# Minibinder mutations against a Curtobacterium Lsr2 family protein

The target is an Lsr2 family protein from Curtobacterium.

Target sequence: MAQKVTTHLVDDLTGDTIEDGHGRTITFGFDGAHYEIDLTDDNADALREAFSDYIAAARKVTGRSGRTSTSTSSAPKRGNSEELAKIREWANANGHEVSSRGRISQAVRDAYDAAH

Starting binder sequence: SLYRRRARMLLGGFRFDFELEVDPSGRRTLFANVRVRSEREERRVSRFVSRNFARINRIMAARGMPFNRMIYRVYVDQ

The two are predicted to dock like this:
Amino acid sequence: MAQKVTTHLVDDLTGDTIEDGHGRTITFGFDGAHYEIDLTDDNADALREAFSDYIAAARKVTGRSGRTSTSTSSAPKRGNSEELAKIREWANANGHEVSSRGRISQAVRDAYDAAH
Amino acid sequence: SLYRRRARMLLGGFRFDFELEVDPSGRRTLFANVRVRSEREERRVSRFVSRNFARINRIMAARGMPFNRMIYRVYVDQ
């Protein structure tokens, strides 16, 4: 068991090491992709300022998919791509038609679940 | 994780066991493990790491093991 554990960050924008306590991790989304970046506090503040005019002009969309409505939604949850790949592989091997886009029909999902 | 690489080296008189882990998103985590025999040695190696993080970053990058973050762990065998 470790006696002491400490995390040390590198600023991903500049490649410079970050002094302890002077940086943080920021997550953001853009064009349907999600990103994570470690930054000094100064660079994190600069990033926030770079987004500020766009956020002010934009409309925030509530209820967007993701973790919400998984139990009531027909859309597949992102973040389980390995499971989806297994279902597609099984469906192809068992003669079920699957979309080339990667969406799995309810009928295919039901058949997979019944077999597993 | 996509892959792991290991390197062992002496830095500042301390034996470091480094392991670089790269996950599918491309995050590169460097684990830096050190075993020492006393709390006094723990304080010395922890101070060394704190003062030399920039040097460790350059050394690991030069060895083809650049990282986004380092998780430093020190174990005291008493």
């Amino acid at each position: 068991m470790a006696q002491k554990v400490t995390t040390h960050l590198v600023d991903d924008l500049t490649g410079d090491t970050i002094e302890d306590g002077h940086g943080r991790t920021i997550t953001f989304g853009f064009d349907g992709a999600h990103y994570e970046i470690d930054l000094t506090d100064d660079n994190a503040d600069a990033l926030r300022e770079a987004f500020s005019d766009y956020i002010a002009a934009a409309r925030k969309v509530t209820g967007r998919s993701g973790r919400t409505s998984t139990s009531t939604s027909s859309a597949p949850k992102r973040g389980n791509s390995e499971e989806l790949a297994k279902i597609r592989e099984w469906a192809n091997a068992n003669g079920h038609e699957v979309s080339s886009r990667g969406r799995i029909s309810q009928a295919v999902r039901d058949a997979y679940d019944a077999a597993h | 994780s996509l892959y792991r690489r290991r390197a062992r080296m002496l830095l500042g008189g301390f034996r470091f066991d480094f392991e670089l882990e790269v996950d599918p998103s491309g995050r590169r985590t460097l684990f830096a493990n050190v075993r020492v025999r006393s709390e006094r040695e723990e304080r010395r190696v922890s101070r060394f790491v704190s003062r030399n993080f920039a040097r460790i970053n350059r050394i690991m990058a030069a060895r083809g093991m650049p990282f986004n973050r380092m998780i430093y762990r020190v174990y005291v065998d008493q």

All structures and outcomes here are computational predictions, judged at the binding interface rather than measured.

1. The binder mutant N57→V/I71→T is predicted to be deleterious, so the starting design remains the baseline. In the binder's first helix, N57 rests against target T17, whereas valine only grazes target V10 and T17. On the binder's fourth strand, neither isoleucine nor threonine at 71 does more than brush target V5, T6 and T7. Binder R69 gains contact with target T7, but binder F67 loses target V10. Looser packing around V10 and T17 may be the cost, though the mutations are not separated.

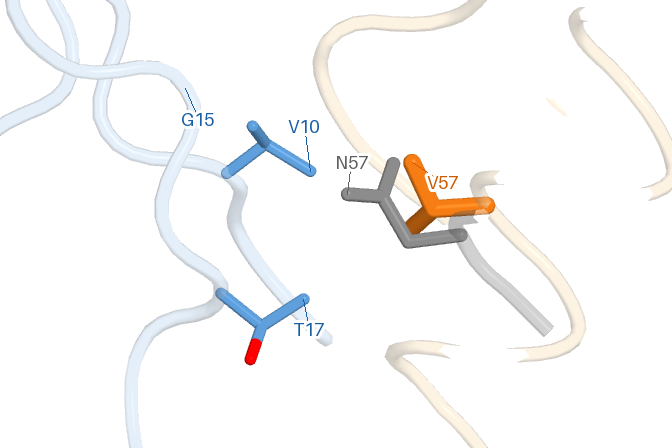
Binder N57→V beside target V10, G15 and T17, with the old side chain in gray, the new one in orange and target residues in blue. Here and below, any dashes link polar atoms that lie close in one sampled model; the text follows the consensus of the predictions, so the two can differ.

2. With F53→I, in the binder's first helix, the modelled interface deteriorates sharply. The baseline phenylalanine lies across target H8, L9, V10 and T17, and the mutant cannot be placed reliably on the target. Isoleucine is still hydrophobic, but its shorter, branched side chain probably cannot cover the surface that the flat ring spans.

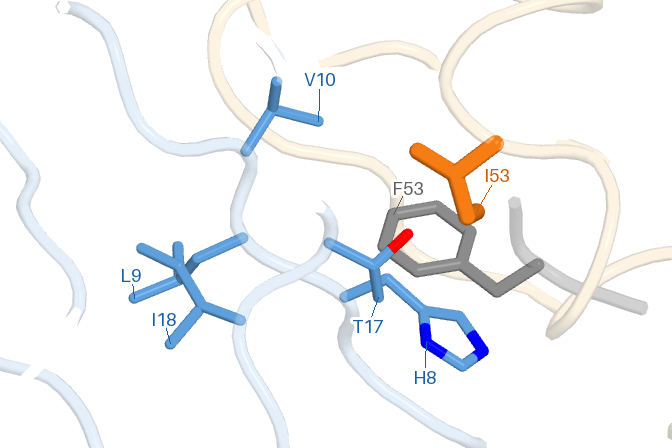
Binder F53→I with target H8, L9, V10, T17 and I18.

3. V76→F, at the end of the binder's fourth strand, is predicted to be neutral and is not kept. Valine touches target Q3, while phenylalanine finds no consistent partner. Elsewhere, binder Y72 picks up packing against target T6, which may offset that loss.

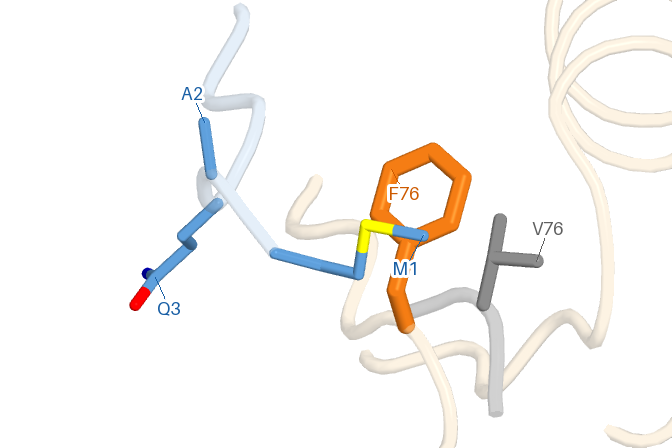
Binder V76→F near target M1, A2 and Q3.

4. The double mutant F53→L/V76→S is predicted to be strongly deleterious. It removes both the binder ring that covers target H8, L9, V10 and T17 and the valine beside target Q3, and no dependable bound arrangement emerges. Either mutation could contribute, but the resemblance to mutant 2 suggests that an aliphatic side chain is a poor substitute for F53.

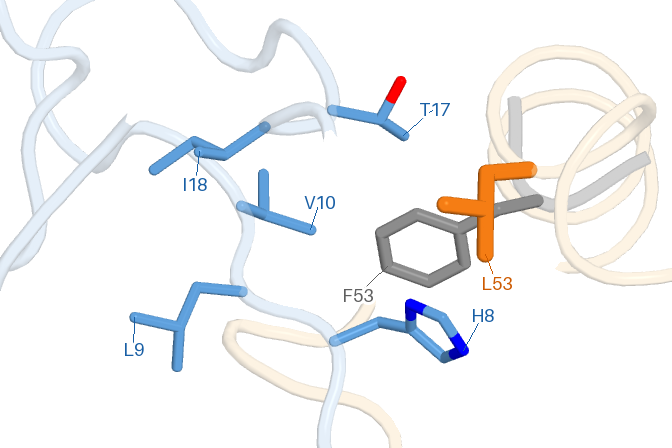
Binder F53→L alongside target H8, L9, V10, T17 and I18.

5. F53→D makes the modelled interface deteriorate severely, leaving the binder's position uncertain. Aspartate puts a short, charged group where phenylalanine meets a largely nonpolar patch around target L9 and V10. Burying that charge would probably be costly, although the isoleucine result suggests that losing the ring is damaging enough.

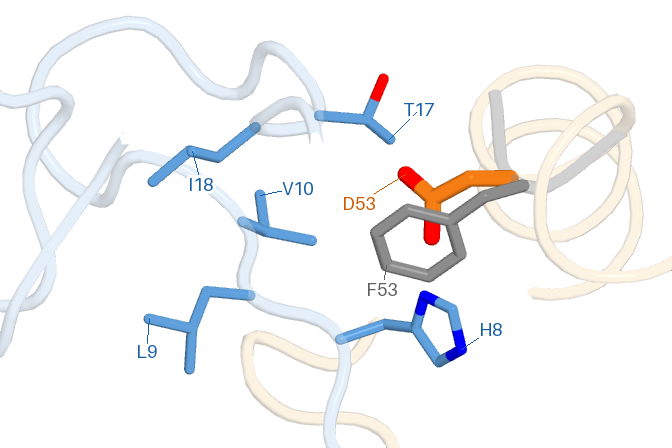
Binder F53→D, laid onto the baseline pose, with target H8, L9, V10, T17 and I18.

6. F67→A, in the loop before the binder's fourth strand, is predicted to be highly deleterious. F67 leans on target V10, which binder F53 also touches, and trimming it to a methyl group leaves no trustworthy model of the complex. The ring may help enclose V10 in a hydrophobic cluster, support the binder's own loop, or both.

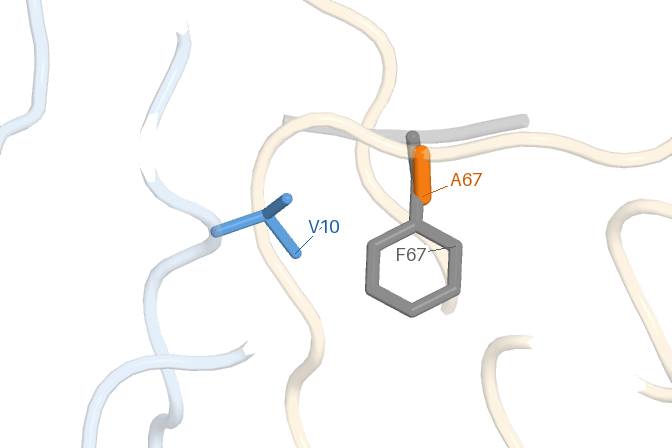
Binder F67→A next to target V10.

7. N57→Y is predicted to be beneficial, and this mutant becomes the baseline. Where asparagine reaches only target T17, tyrosine packs against both T17 and V10. Binder S46 also gains contact with target K4. Sitting a helical turn from binder F53, the new ring plausibly extends the aromatic cover over V10, which the small valine in mutant 1 scarcely reaches.

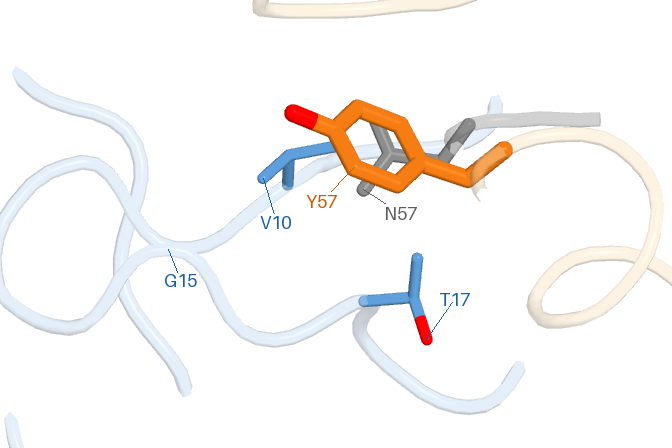
Binder N57→Y with target V10, G15 and T17.

8. With V76→W the modelled interface improves, and the mutation joins Y57 in the baseline. Valine contacts only target Q3, but tryptophan lies along A2, Q3 and K4 and makes a backbone hydrogen bond with A2. Binder S50 gains a hydrogen bond to target D20, and binder Q78 meets target A2. In exchange, binder S46 leaves target K4, binder Y75 leaves target A2, and binder V74 loses its backbone bond to target Q3. The broad indole may secure this end of the paired strands. Since phenylalanine is neutral here, aromatic character alone seems insufficient.

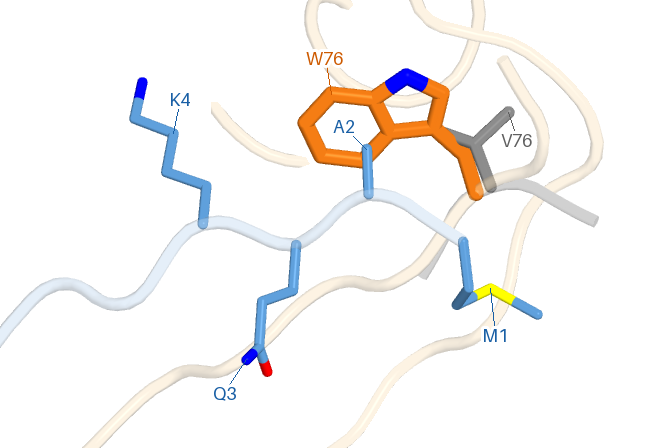
Binder V76→W beside target M1, A2, Q3 and K4.

9. V74→Y, on the binder's fourth strand, is predicted to be strongly deleterious. Valine packs against target K4 and hydrogen-bonds to its backbone, whereas tyrosine makes both kinds of contact with Q3 instead. Farther along the strand, binder R69 loses its hydrogen bond to target T25 and its salt bridges to E36 and D38. The bulky ring probably shifts the strand enough to disturb this distant polar anchor.

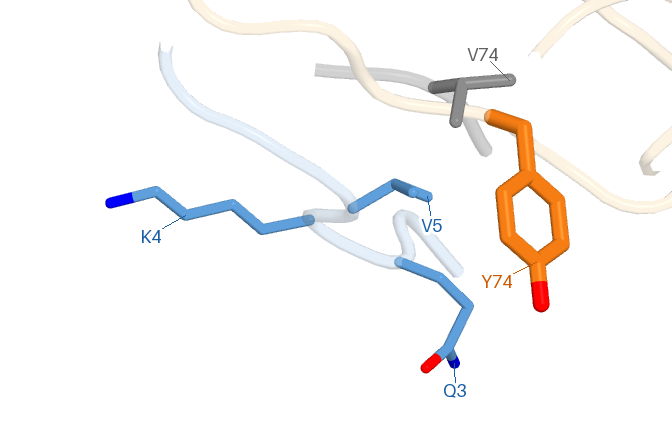
Binder V74→Y with target Q3, K4 and V5.

10. The modelled interface improves with I71→Y/Y72→L, and both fourth-strand mutations enter the baseline. Tyrosine at 71 settles onto target V5 and T7, which isoleucine only skims, while leucine at 72 preserves the backbone hydrogen bond with target T6. Binder E42 gains packing against target K4 as binder V74 loses it. The salt bridge from binder R27 to target E36 and the hydrogen bond from binder N68 to target D12 also disappear. V5 and T7 project from the same face of the target strand, so a ring spanning them is a plausible source of the gain, but neither mutation is tested alone.

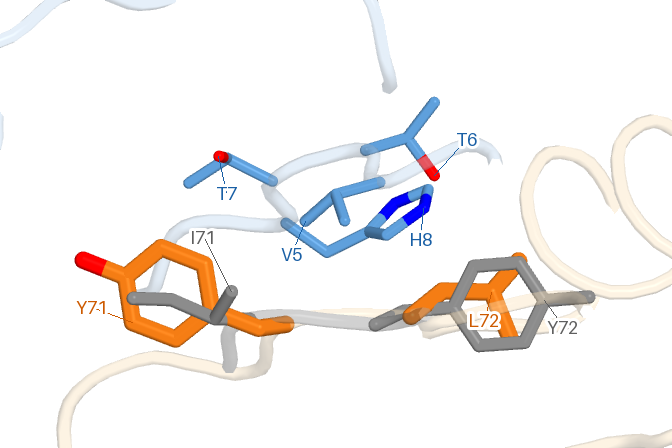
Binder I71→Y/Y72→L alongside target V5, T6, T7 and H8.

11. E42→M, in the binder's first helix, leaves the modelled interface essentially unchanged and is not adopted. Glutamate both packs against target K4 and forms a salt bridge with it, while methionine keeps only the packing. The charge pair therefore seems dispensable, perhaps because contact with the lysine's hydrocarbon stem serves about as well.

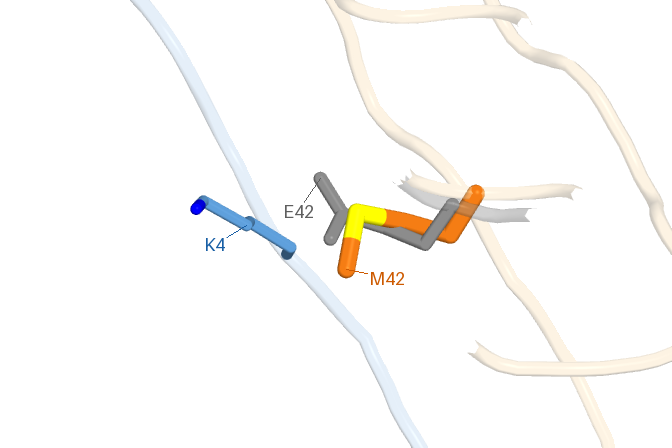
Binder E42→M next to target K4.

12. S50→Y/F67→W is predicted to be severely deleterious. In the baseline, binder S50 hydrogen-bonds from the helix to target D20 and binder F67 sits against target V10. The mutant has no reliable docked position, so its contacts cannot explain the result. Both replacements are larger and could crowd the interface, but their effects cannot be told apart.

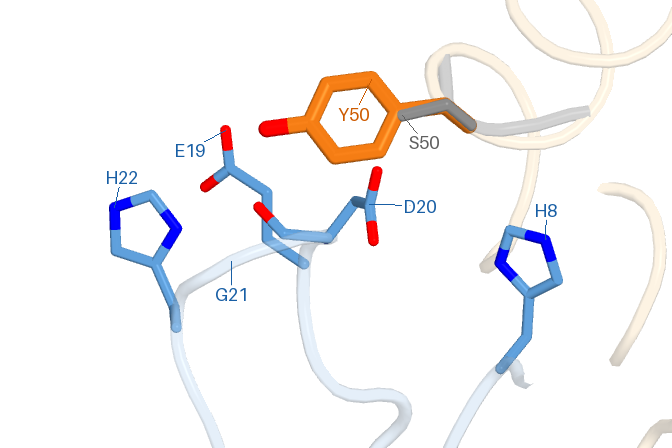
Binder S50→Y, laid onto the baseline pose, with target H8, E19, D20, G21 and H22.

13. Under Y71→I/W76→V, which restores the binder's starting residues at both positions, the modelled interface deteriorates. Isoleucine again makes only glancing contact with target V5, T6 and T7. Valine keeps the backbone bond to target A2 but gives up the packing along A2, Q3 and K4, and binder Q78 also loses A2. Binder R27 regains its salt bridge to target E36 without making up the difference. This suggests that the large rings, taken together, add something that backbone pairing does not supply.

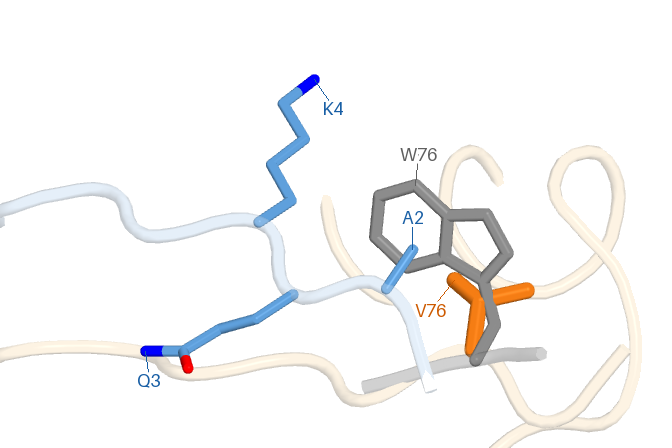
Binder W76→V with target A2, Q3 and K4.

14. R35→Q/Y75→W is predicted to be neutral, so the baseline stands. On the binder's third strand, R35 has only marginal contact with target M1, and glutamine has no lasting contact with the target. On the fourth strand, tryptophan at 75 covers target M1 and Q3 just as tyrosine does. The larger ring apparently finds little extra surface to use.

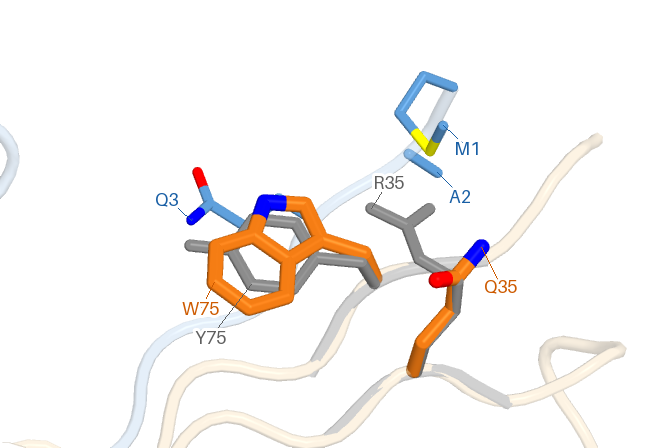
Binder R35→Q/Y75→W near target M1, A2 and Q3, with the old binder laid onto the new pose.

15. V74→I makes no appreciable difference to the modelled interface and is not carried forward. Both binder residues form the same backbone hydrogen bond with target K4. Isoleucine shares valine's strand-friendly β-branching and adds just one carbon, which may be why it is tolerated where tyrosine is not.

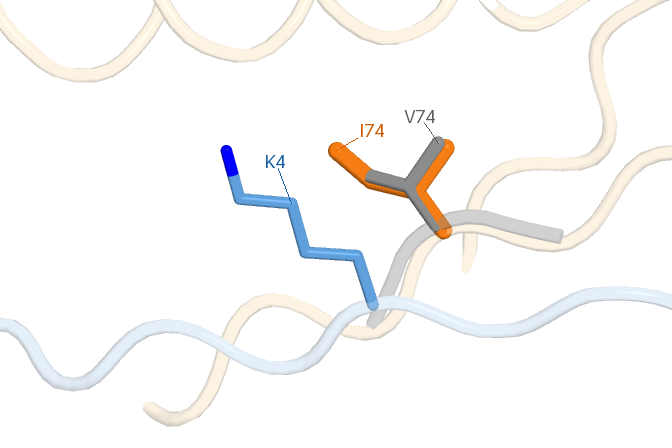
Binder V74→I beside target K4.

16. R27→W, on the binder's third strand, is predicted to be deleterious. In the current baseline, arginine forms salt bridges with target D12 and D38. Tryptophan merely rests against D12, and binder R69 also loses its hydrogen bond to target T25. This acidic part of the target appears to be better matched by positive charge than by a large neutral ring.

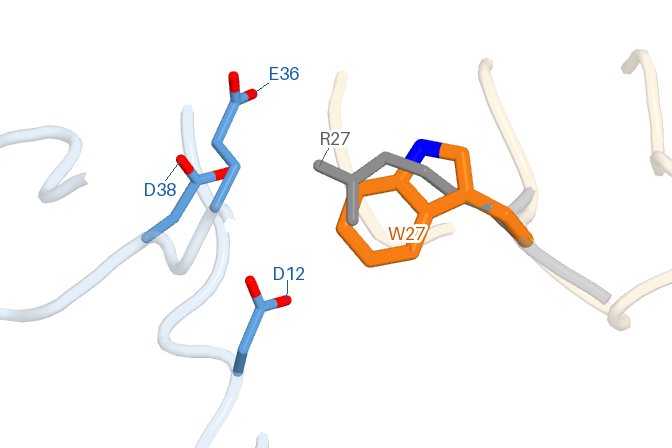
Binder R27→W with target D12, E36 and D38.

17. The modelled interface deteriorates greatly with S50→T/M70→Q. Baseline S50 hydrogen-bonds to target D20, while M70, on the binder's fourth strand, pairs with the backbone of target H8 and packs against that residue. No credible placement is found for the mutant. Glutamine may be too polar to replace methionine, or the branched threonine may sit poorly in the helix, but the double mutant does not distinguish these possibilities.

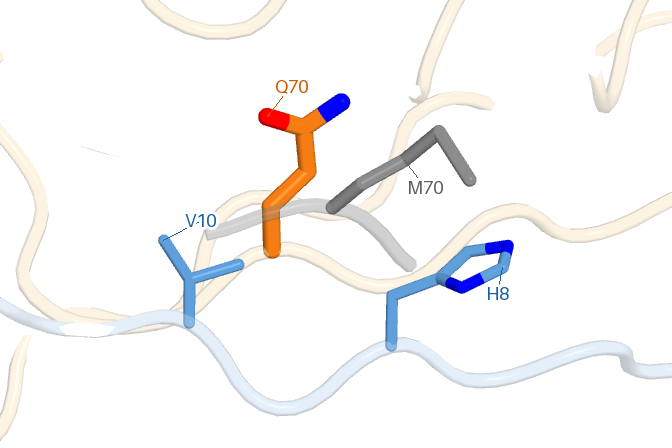
Binder M70→Q near target H8 and V10.

18. L72→Q is predicted to be neutral, and leucine stays in the binder. Glutamine retains the backbone bond with target T6, adds packing against it and hydrogen-bonds to target H8. These extra contacts bring no clear gain, possibly because the new hydrogen bond only repays the cost of taking the amide out of water.

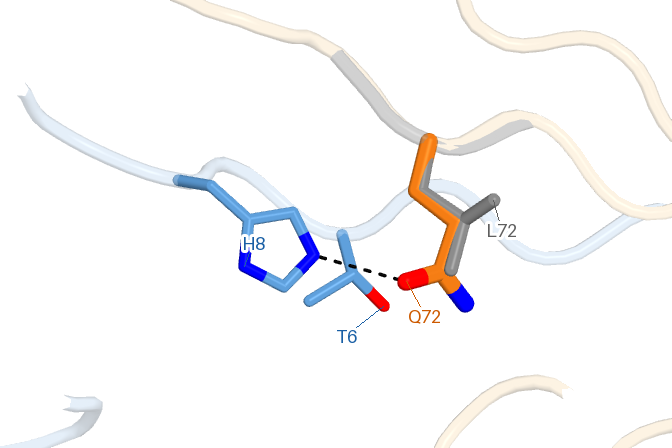
Binder L72→Q with target T6 and H8.

The best design overall is mutant 10, which carries N57→Y/I71→Y/Y72→L/V76→W. Its interface is predicted with confidence and is greatly improved over that modelled for the starting binder.

Final binder sequence: SLYRRRARMLLGGFRFDFELEVDPSGRRTLFANVRVRSEREERRVSRFVSRNFARIYRIMAARGMPFNRMYLRVYWDQ

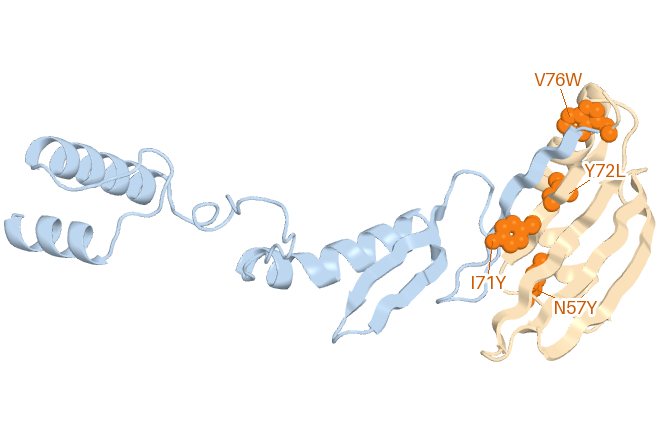
The whole final complex, with the target in pale blue, the binder in pale orange and the side chains that differ from the start as orange spheres.

The predictions favor a binder that pairs its backbone with the target's N-terminal stretch, here through binder residues 68, 70, 72, 74 and 76 opposite target V10, H8, T6, K4 and A2. Along that strand, they favor tryptophan at binder 76 over target A2 to K4 and, with less direct evidence, tyrosine at 71 across target V5 and T7. Binder position 74 suits a compact valine or isoleucine, while 72 and 75 appear more permissive.

Around target V10 and T17, the models prefer an aromatic cluster of binder F53, Y57 and F67. Facing target D12, E36 and D38, they favor the positive charges of binder R27 and R69, although R69 itself is never mutated. The charge at binder 42 seems optional.

The binder changes they argue against are removing the ring at 53 or 67, placing a bulky ring at 74, and trading R27 for an aromatic residue. Binder S50 and M70 are also best retained, with the caveat that each is changed only in a double mutant.